The binder covers a surface of an archaeal secondary thiamine-phosphate synthase enzyme where the N-terminal strand, a second stretch of strand and a glutamate-rich helix present a mix of charged and aliphatic side chains. It is a 122-residue nanobody that meets this surface mainly through CDR3. All structures and binding outcomes described here are computational predictions, not measurements.

Target sequence: MKLKIETSKRIELIDITQEAQEEVRISGIQEGICIISARHTTAGIIINENESGLKEDILNLLERLVPPGAGYKHDRIDNNADAHLKAVLLGTSETLPVVQGKLELGTWQSIFFAEMDGPRQRTVNLTILKIA

Starting nanobody: ELQLVESGGGLVQAGGSLTVSCAASGFTVSEYGVGWSRQAPGKERELVAGITARGRTNYADTVKGRFTISRDNAKNTLYLQMNSLKPEDTAMYYCARSRSLTSFSPSMILYWGQGTQVTVSG

A model of the two together, with the target as the first chain:
Amino acid sequence: MKLKIETSKRIELIDITQEAQEEVRISGIQEGICIISARHTTAGIIINENESGLKEDILNLLERLVPPGAGYKHDRIDNNADAHLKAVLLGTSETLPVVQGKLELGTWQSIFFAEMDGPRQRTVNLTILKIA
Amino acid sequence: ELQLVESGGGLVQAGGSLTVSCAASGFTVSEYGVGWSRQAPGKERELVAGITARGRTNYADTVKGRFTISRDNAKNTLYLQMNSLKPEDTAMYYCARSRSLTSFSPSMILYWGQGTQVTVSG
Repeated sequence: MKLKIETSKRIELIDITQEAQEEVRISGIQEGICIISARHTTAGIIINENESGLKEDILNLLERLVPPGAGYKHDRIDNNADAHLKAVLLGTSETLPVVQGKLELGTWQSIFFAEMDGPRQRTVNLTILKIA
Repeated sequence: ELQLVESGGGLVQAGGSLTVSCAASGFTVSEYGVGWSRQAPGKERELVAGITARGRTNYADTVKGRFTISRDNAKNTLYLQMNSLKPEDTAMYYCARSRSLTSFSPSMILYWGQGTQVTVSG
């Protein structure tokens, strides 16, 4: 299953939890595994709390660790090396159990699509595998 | 330039019916998740109805069976048919477009219209 997303900022976190749960529900799979992956080198998938201050802190941390234009060699070809490096730090996929027809998420866990080089049209793959 | 322009709001008696419409420009309504939200006085905005590019519809529990979302792709226009209206349906009704081509949900809304007022008396 593919979720197609329009991003609107260069760097942003988009909560896709409801969309992921809906795809699990539609699948009818009660017990299984869901793999959630970004098919892009400048985007990632993360799981954390959907709280506005924390989301800002996450993005500020990434900007501090990988500032744009800091002499990266990839900028000789494209002007987005920081986006690639941020995506490396975040990772491009997450794997969650499906239990009783739902993604097994803790109370404070949300699934984010992390855009590091927007605005762009992006694709998130959700692969749901039955285990019983 | 993306625009969503609602119309068709007004005053209606309880138990009555009303259709609101949303003329879209700058994008094709059949290619995105689109829908309606509403904001009653003193309350937060809530999603009312959505329709995805593939035609899947969803409705808030408070309007199921009374409201119907539809679109006319030739006119690039979204509609909300509201039947059996109650005073509690009184609100500003907003057209909305998702950032998603395949889903429509509160976290995915990227664009809003200016709204059209629906007032249900009685």

Numbering runs sequentially along each chain and follows no antibody scheme. Each variant is made from, and compared with, the best design so far.

## Variant 1: R99→Y

The CDR3 mutation R99→Y ranks far worse than the starting design and is dropped. Binder R99 lies against target I5, E6 and I14, pairs its backbone with that of E6, and forms a salt bridge with E12. Tyrosine cannot supply that positive charge, a plausible reason for the decline, but the variant cannot be placed reliably on the target, so its contacts are unknown.

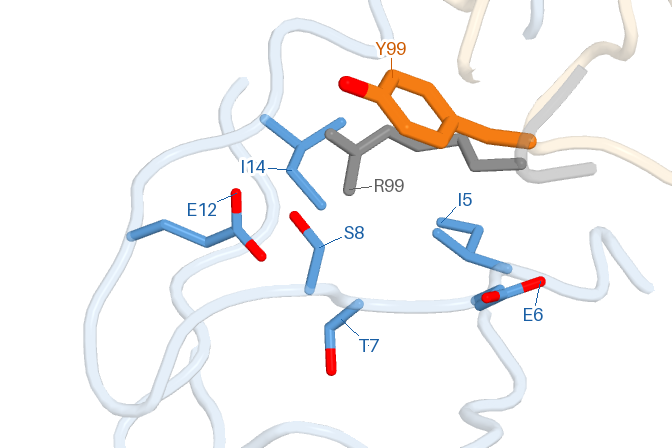
R99→Y is laid onto the earlier design's pose near target I5, E6, E12 and I14, with the old side chain gray, the new one orange and target residues blue. Dashes in these pictures mark polar contacts in a single prediction; the text goes by what most predictions agree on, which may be fewer bonds.

## Variant 2: S100→I and L101→F

Together, S100→I and L101→F in CDR3 rank far better, and both are carried forward. Binder S100 only grazes target L3 and K4, whereas isoleucine settles against L3, I5 and E19. At binder position 101, leucine's contact with target K4 gives way to phenylalanine's with M1 and L3. Fuller cover of the strand's hydrophobic side chains probably helps, though the two contributions are not separated.

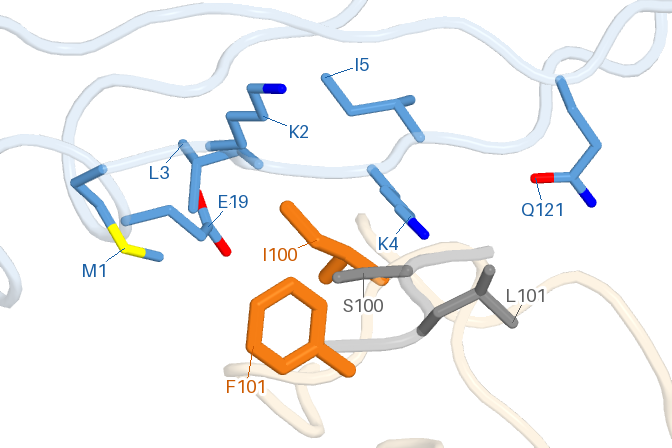
S100→I and L101→F are shown with target M1, L3, K4, I5 and E19.

## Variant 3: F101→D

With F101→D, the nanobody ranks far better and becomes the best design so far. Aspartate gives up the ring's contacts with target M1 and L3, rests against K4 and makes a main-chain hydrogen bond with it. Elsewhere, binder E31 gains a salt bridge to target K4, binder R56 reaches target I26, and binder R99 hydrogen-bonds to target S8. A small polar residue seems to let CDR3 align more closely with the strand's backbone.

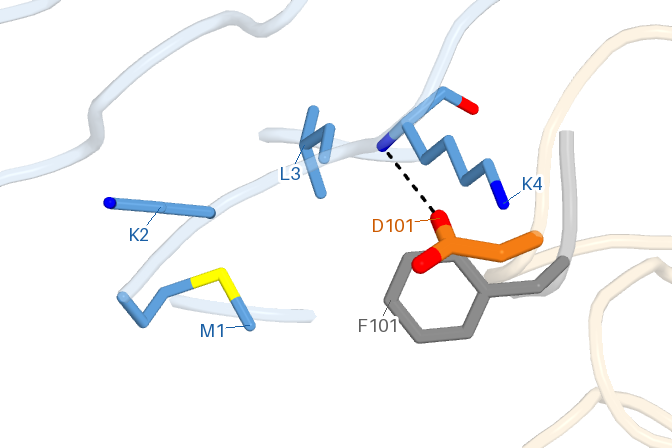
F101→D is shown beside target M1, K2, L3 and K4.

## Variant 4: I100→T and D101→F

Combining I100→T with D101→F ranks far worse, so neither is kept. Threonine bonds to the backbone of target K4 but forfeits isoleucine's packing against L3, I5 and E19. Phenylalanine touches target K2 and K4 without aspartate's backbone pairing. Binder E31, Y32 and R56 also lose their respective links to target K4, Q121 and I26. Since D101→F reverses the preceding gain, the cost of threonine itself is uncertain.

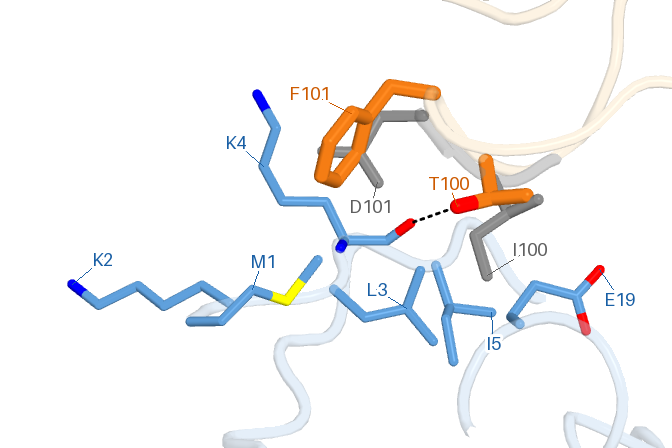
I100→T and D101→F appear with target K2, L3, K4, I5 and E19.

## Variant 5: Y32→F and Y111→N

A variant carrying Y32→F in CDR1 and Y111→N in CDR3 ranks worse, and both tyrosines stay. Without its hydroxyl, binder residue 32 loses the hydrogen bond to target Q121 and only skims the surface. Binder Y111 leans on target E6 and hydrogen-bonds to it, while the shorter asparagine holds no lasting contact. Either loss could account for the result.

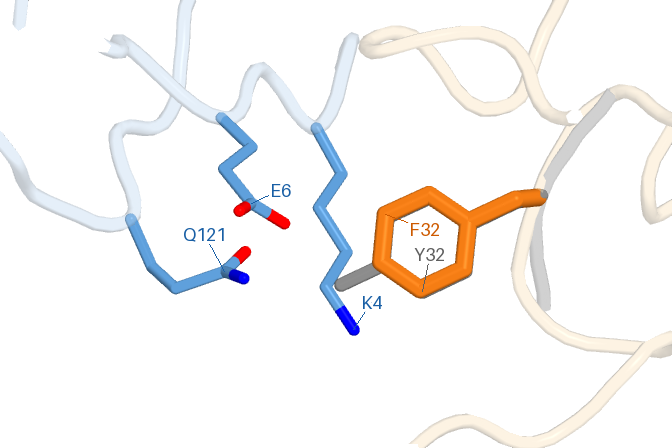
Y32→F is shown near target K4, E6 and Q121.

## Variant 6: Y32→R and T102→R

The pair Y32→R and T102→R ranks worse and is set aside. Binder R32 preserves tyrosine's contacts with target K4 and Q121. In CDR3, R102 still touches target L3 and adds a salt bridge to E23 and a hydrogen bond to the K2 backbone. Binder E31 loses its salt bridge to target K4, but given these additions, the contacts do not readily explain the decline.

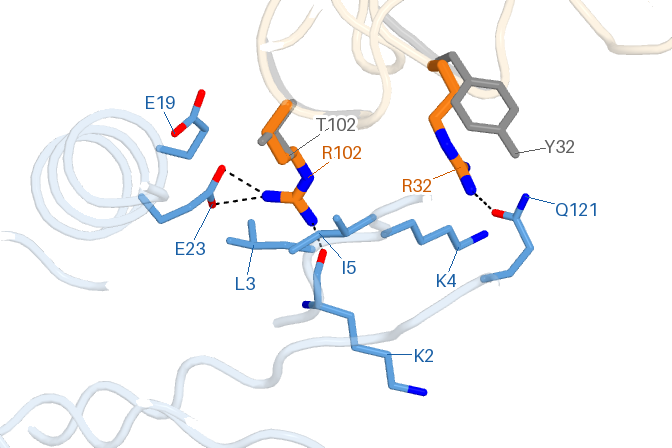
Y32→R and T102→R are drawn with target K2, L3, K4, E23 and Q121.

## Variant 7: M108→L and L110→A

Introducing M108→L and L110→A into CDR3 gives a variant that ranks far worse and is not retained. Binder M108 lies on target I14 and I16, whereas the branched leucine contacts E19 instead. Alanine loses the contact of binder L110 with target E6, and binder R99 loses a hydrogen bond to the E6 backbone. Poorer packing along this side of the loop is a likely cause.

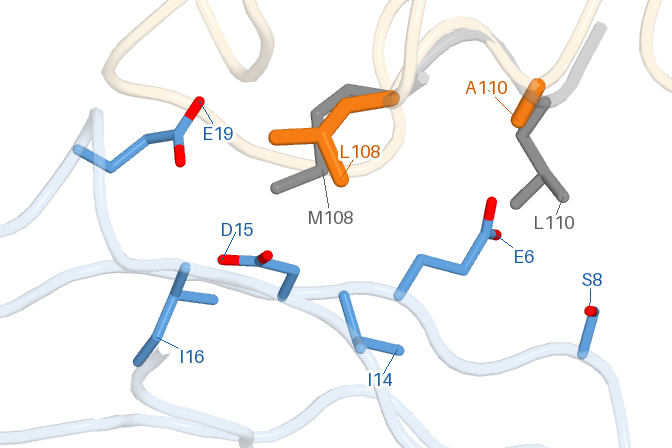
M108→L and L110→A are shown with target E6, I14, I16 and E19.

## Variant 8: L110→A

On its own, L110→A ranks worse, so leucine remains. Alanine again falls short of target E6, and binder R99 again loses a hydrogen bond to that residue's backbone, suggesting that leucine helps brace the loop. The milder decline compared with variant 7 implies that M108→L carries an additional cost, at least alongside alanine.

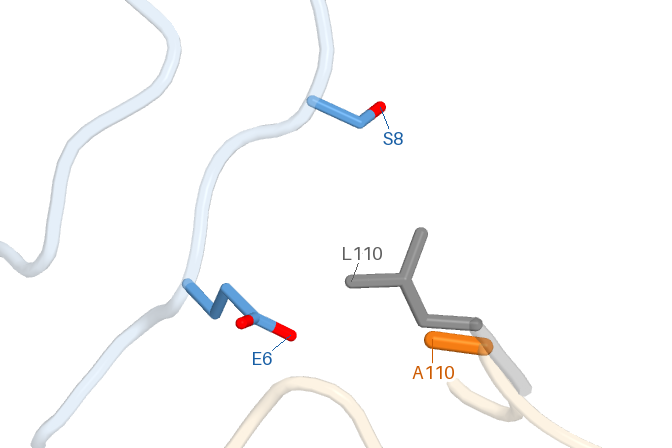
L110→A appears beside target E6 and S8.

## Variant 9: D101→N and S105→R

With D101→N and S105→R in CDR3, the variant ranks better and becomes the best design so far. Asparagine preserves the backbone pairing with target K4, adding a hydrogen bond to the K2 backbone and contact with L3. Where binder S105 scarcely reaches target E19, arginine forms a salt bridge with it and hydrogen-bonds to Q18 and the D15 backbone. A long cationic side chain should suit this acidic helix, but either mutation could drive the gain.

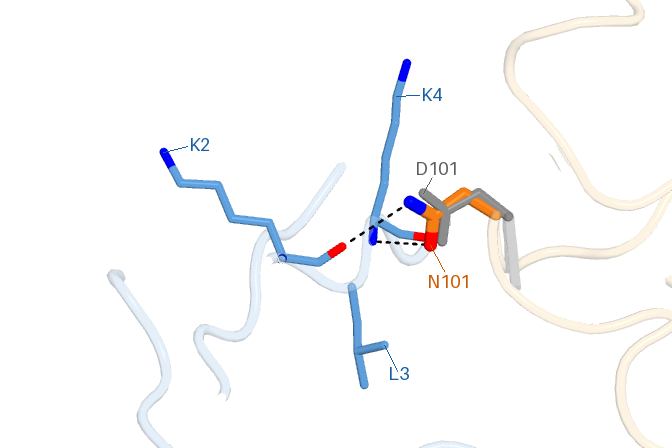
D101→N is shown with target K2, L3 and K4.

## Variant 10: N101→F

The single mutation N101→F ranks worse, leaving asparagine in place. Phenylalanine lies against target M1 and L3 and abandons the backbone hydrogen bonds to K2 and K4. Binder Y32, R56 and R99 lose their respective contacts with target Q121, I26 and S8. As in variant 3, backbone pairing here appears more valuable than aromatic packing.

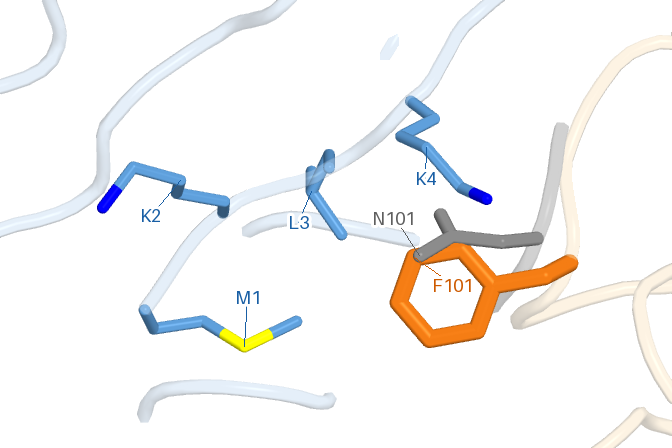
N101→F is drawn beside target M1, K2, L3 and K4.

## Variant 11: E31→M

In CDR1, E31→M leaves the ranking about the same and is not adopted. Neither glutamate nor methionine keeps a consistent contact with the target in this background. The salt bridge to target K4 seen in variant 3 therefore seems dispensable.

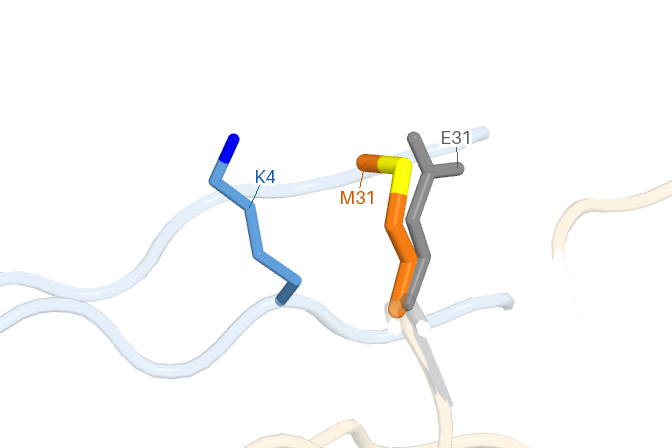
E31→M is shown with target K4.

## Variant 12: T102→V and S103→T

The CDR3 mutations T102→V and S103→T rank roughly level with the best design so far, which stands. Valine keeps the contact with target L3 and adds E19, while threonine reproduces serine's packing and hydrogen bond with E19. Binder Y32 gains contact with target K4, and binder R56 loses a salt bridge to target E22. These conservative replacements apparently preserve what matters locally.

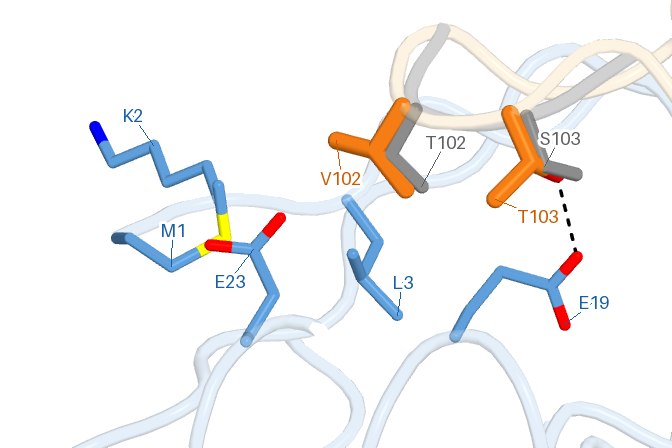
T102→V and S103→T appear near target L3, E19 and E23.

## Variant 13: T102→I

T102→I makes little difference to the ranking, and threonine is retained. Isoleucine extends from target L3 to E19 and E23, but binder I100 loses its own contact with E19. Packing may simply be redistributed between the two binder residues.

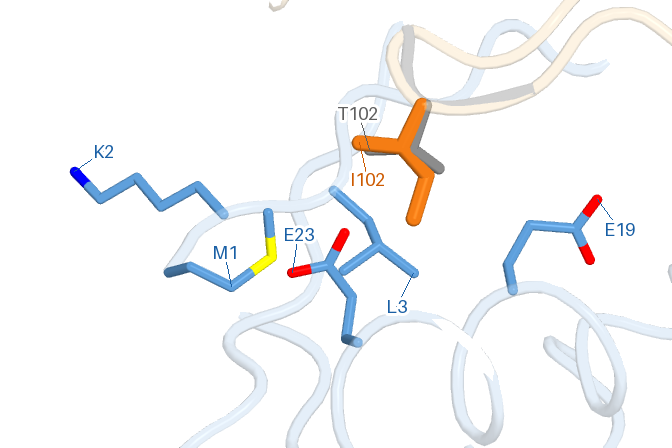
T102→I is shown with target L3, E19 and E23.

## Variant 14: Y32→W and N101→S

Pairing Y32→W with N101→S ranks about the same, and neither is carried forward. Tryptophan trades the hydrogen bond to target Q121 for packing across K4, I5, E6 and Q121. Serine keeps the backbone pairing with target K4 but lacks asparagine's contacts with K2 and L3. Both mutations may be tolerated, or a gain from one may offset a loss from the other.

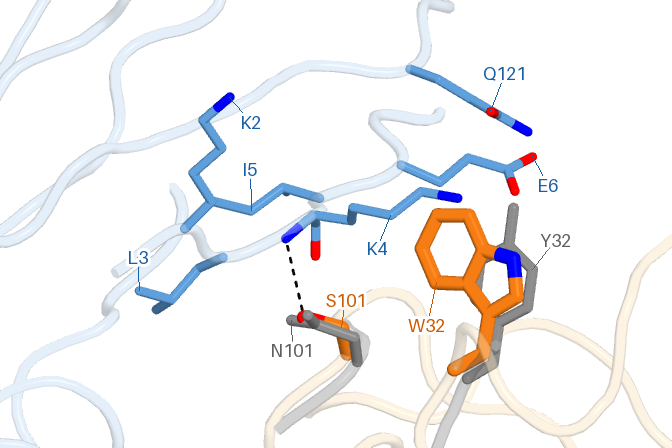
Y32→W and N101→S are drawn with target K2, L3, K4, I5, E6 and Q121.

## Variant 15: S103→M and Y111→S

The combination of S103→M and Y111→S ranks far worse and is discarded. Methionine touches target Q18 and E19 but loses the hydroxyl's hydrogen bond to E19, while serine at binder position 111 no longer engages target E6. Binder R56 also loses its salt bridge to target E22, and binder R105 its hydrogen bond to target Q18. Losing polar contacts on both helix and strand probably explains the decline, although neither mutation is tested alone.

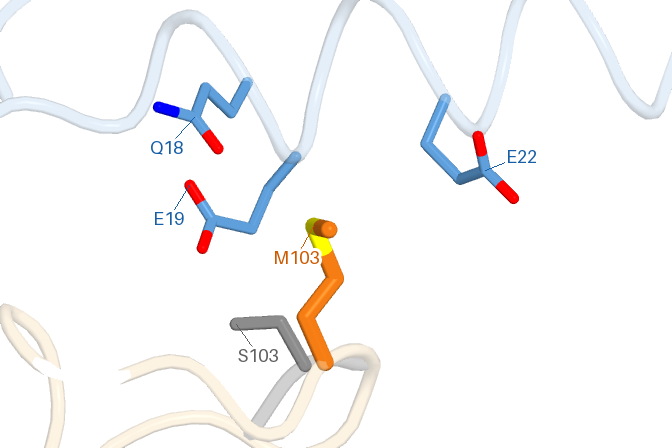
S103→M is shown beside target Q18, E19 and E22.

## The overall best design

Variant 9 is the best design overall. It differs from the start by S100→I, L101→N and S105→R, ranks far better than it, and has a confidently predicted interface.

Final nanobody: ELQLVESGGGLVQAGGSLTVSCAASGFTVSEYGVGWSRQAPGKERELVAGITARGRTNYADTVKGRFTISRDNAKNTLYLQMNSLKPEDTAMYYCARSRINTSFRPSMILYWGQGTQVTVSG

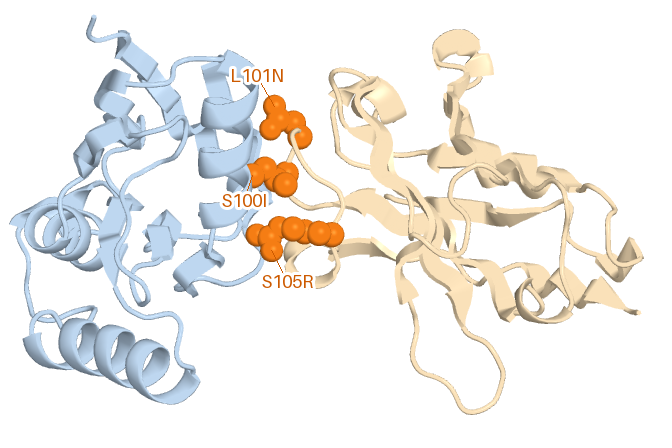
The whole final complex is shown with the target pale blue, the binder pale orange and the side chains that differ from the start as orange spheres.

## What the predictions favor

The predictions favor a CDR3 that pairs with the backbone of the target's first strand through binder positions 99 and 101. Arginine suits 99, where it also reaches target E12, and a small polar residue such as asparagine or aspartate suits 101. Between them, isoleucine covers target L3 and I5.

Around target E6, the favored binder has R97 for a salt bridge, L110 for packing and Y111 for a hydrogen bond, while its M108 covers target I14 and I16. Facing target E19, it has a small hydroxyl-bearing residue at 103 and arginine at 105. Support for binder positions 100, 103, 105, 108 and 111 comes from paired mutations, and for R97 from modelled contacts alone.

Binder position 31 tolerates methionine, and 102 accepts β-branched side chains. The clearest choices to avoid are tyrosine at 99, phenylalanine at 101 and alanine at 110, and both variants that shorten Y111 also rank lower. Extra contacts alone do not ensure better predicted binding, which appears to depend more on preserving the backbone pairing and the packing around it.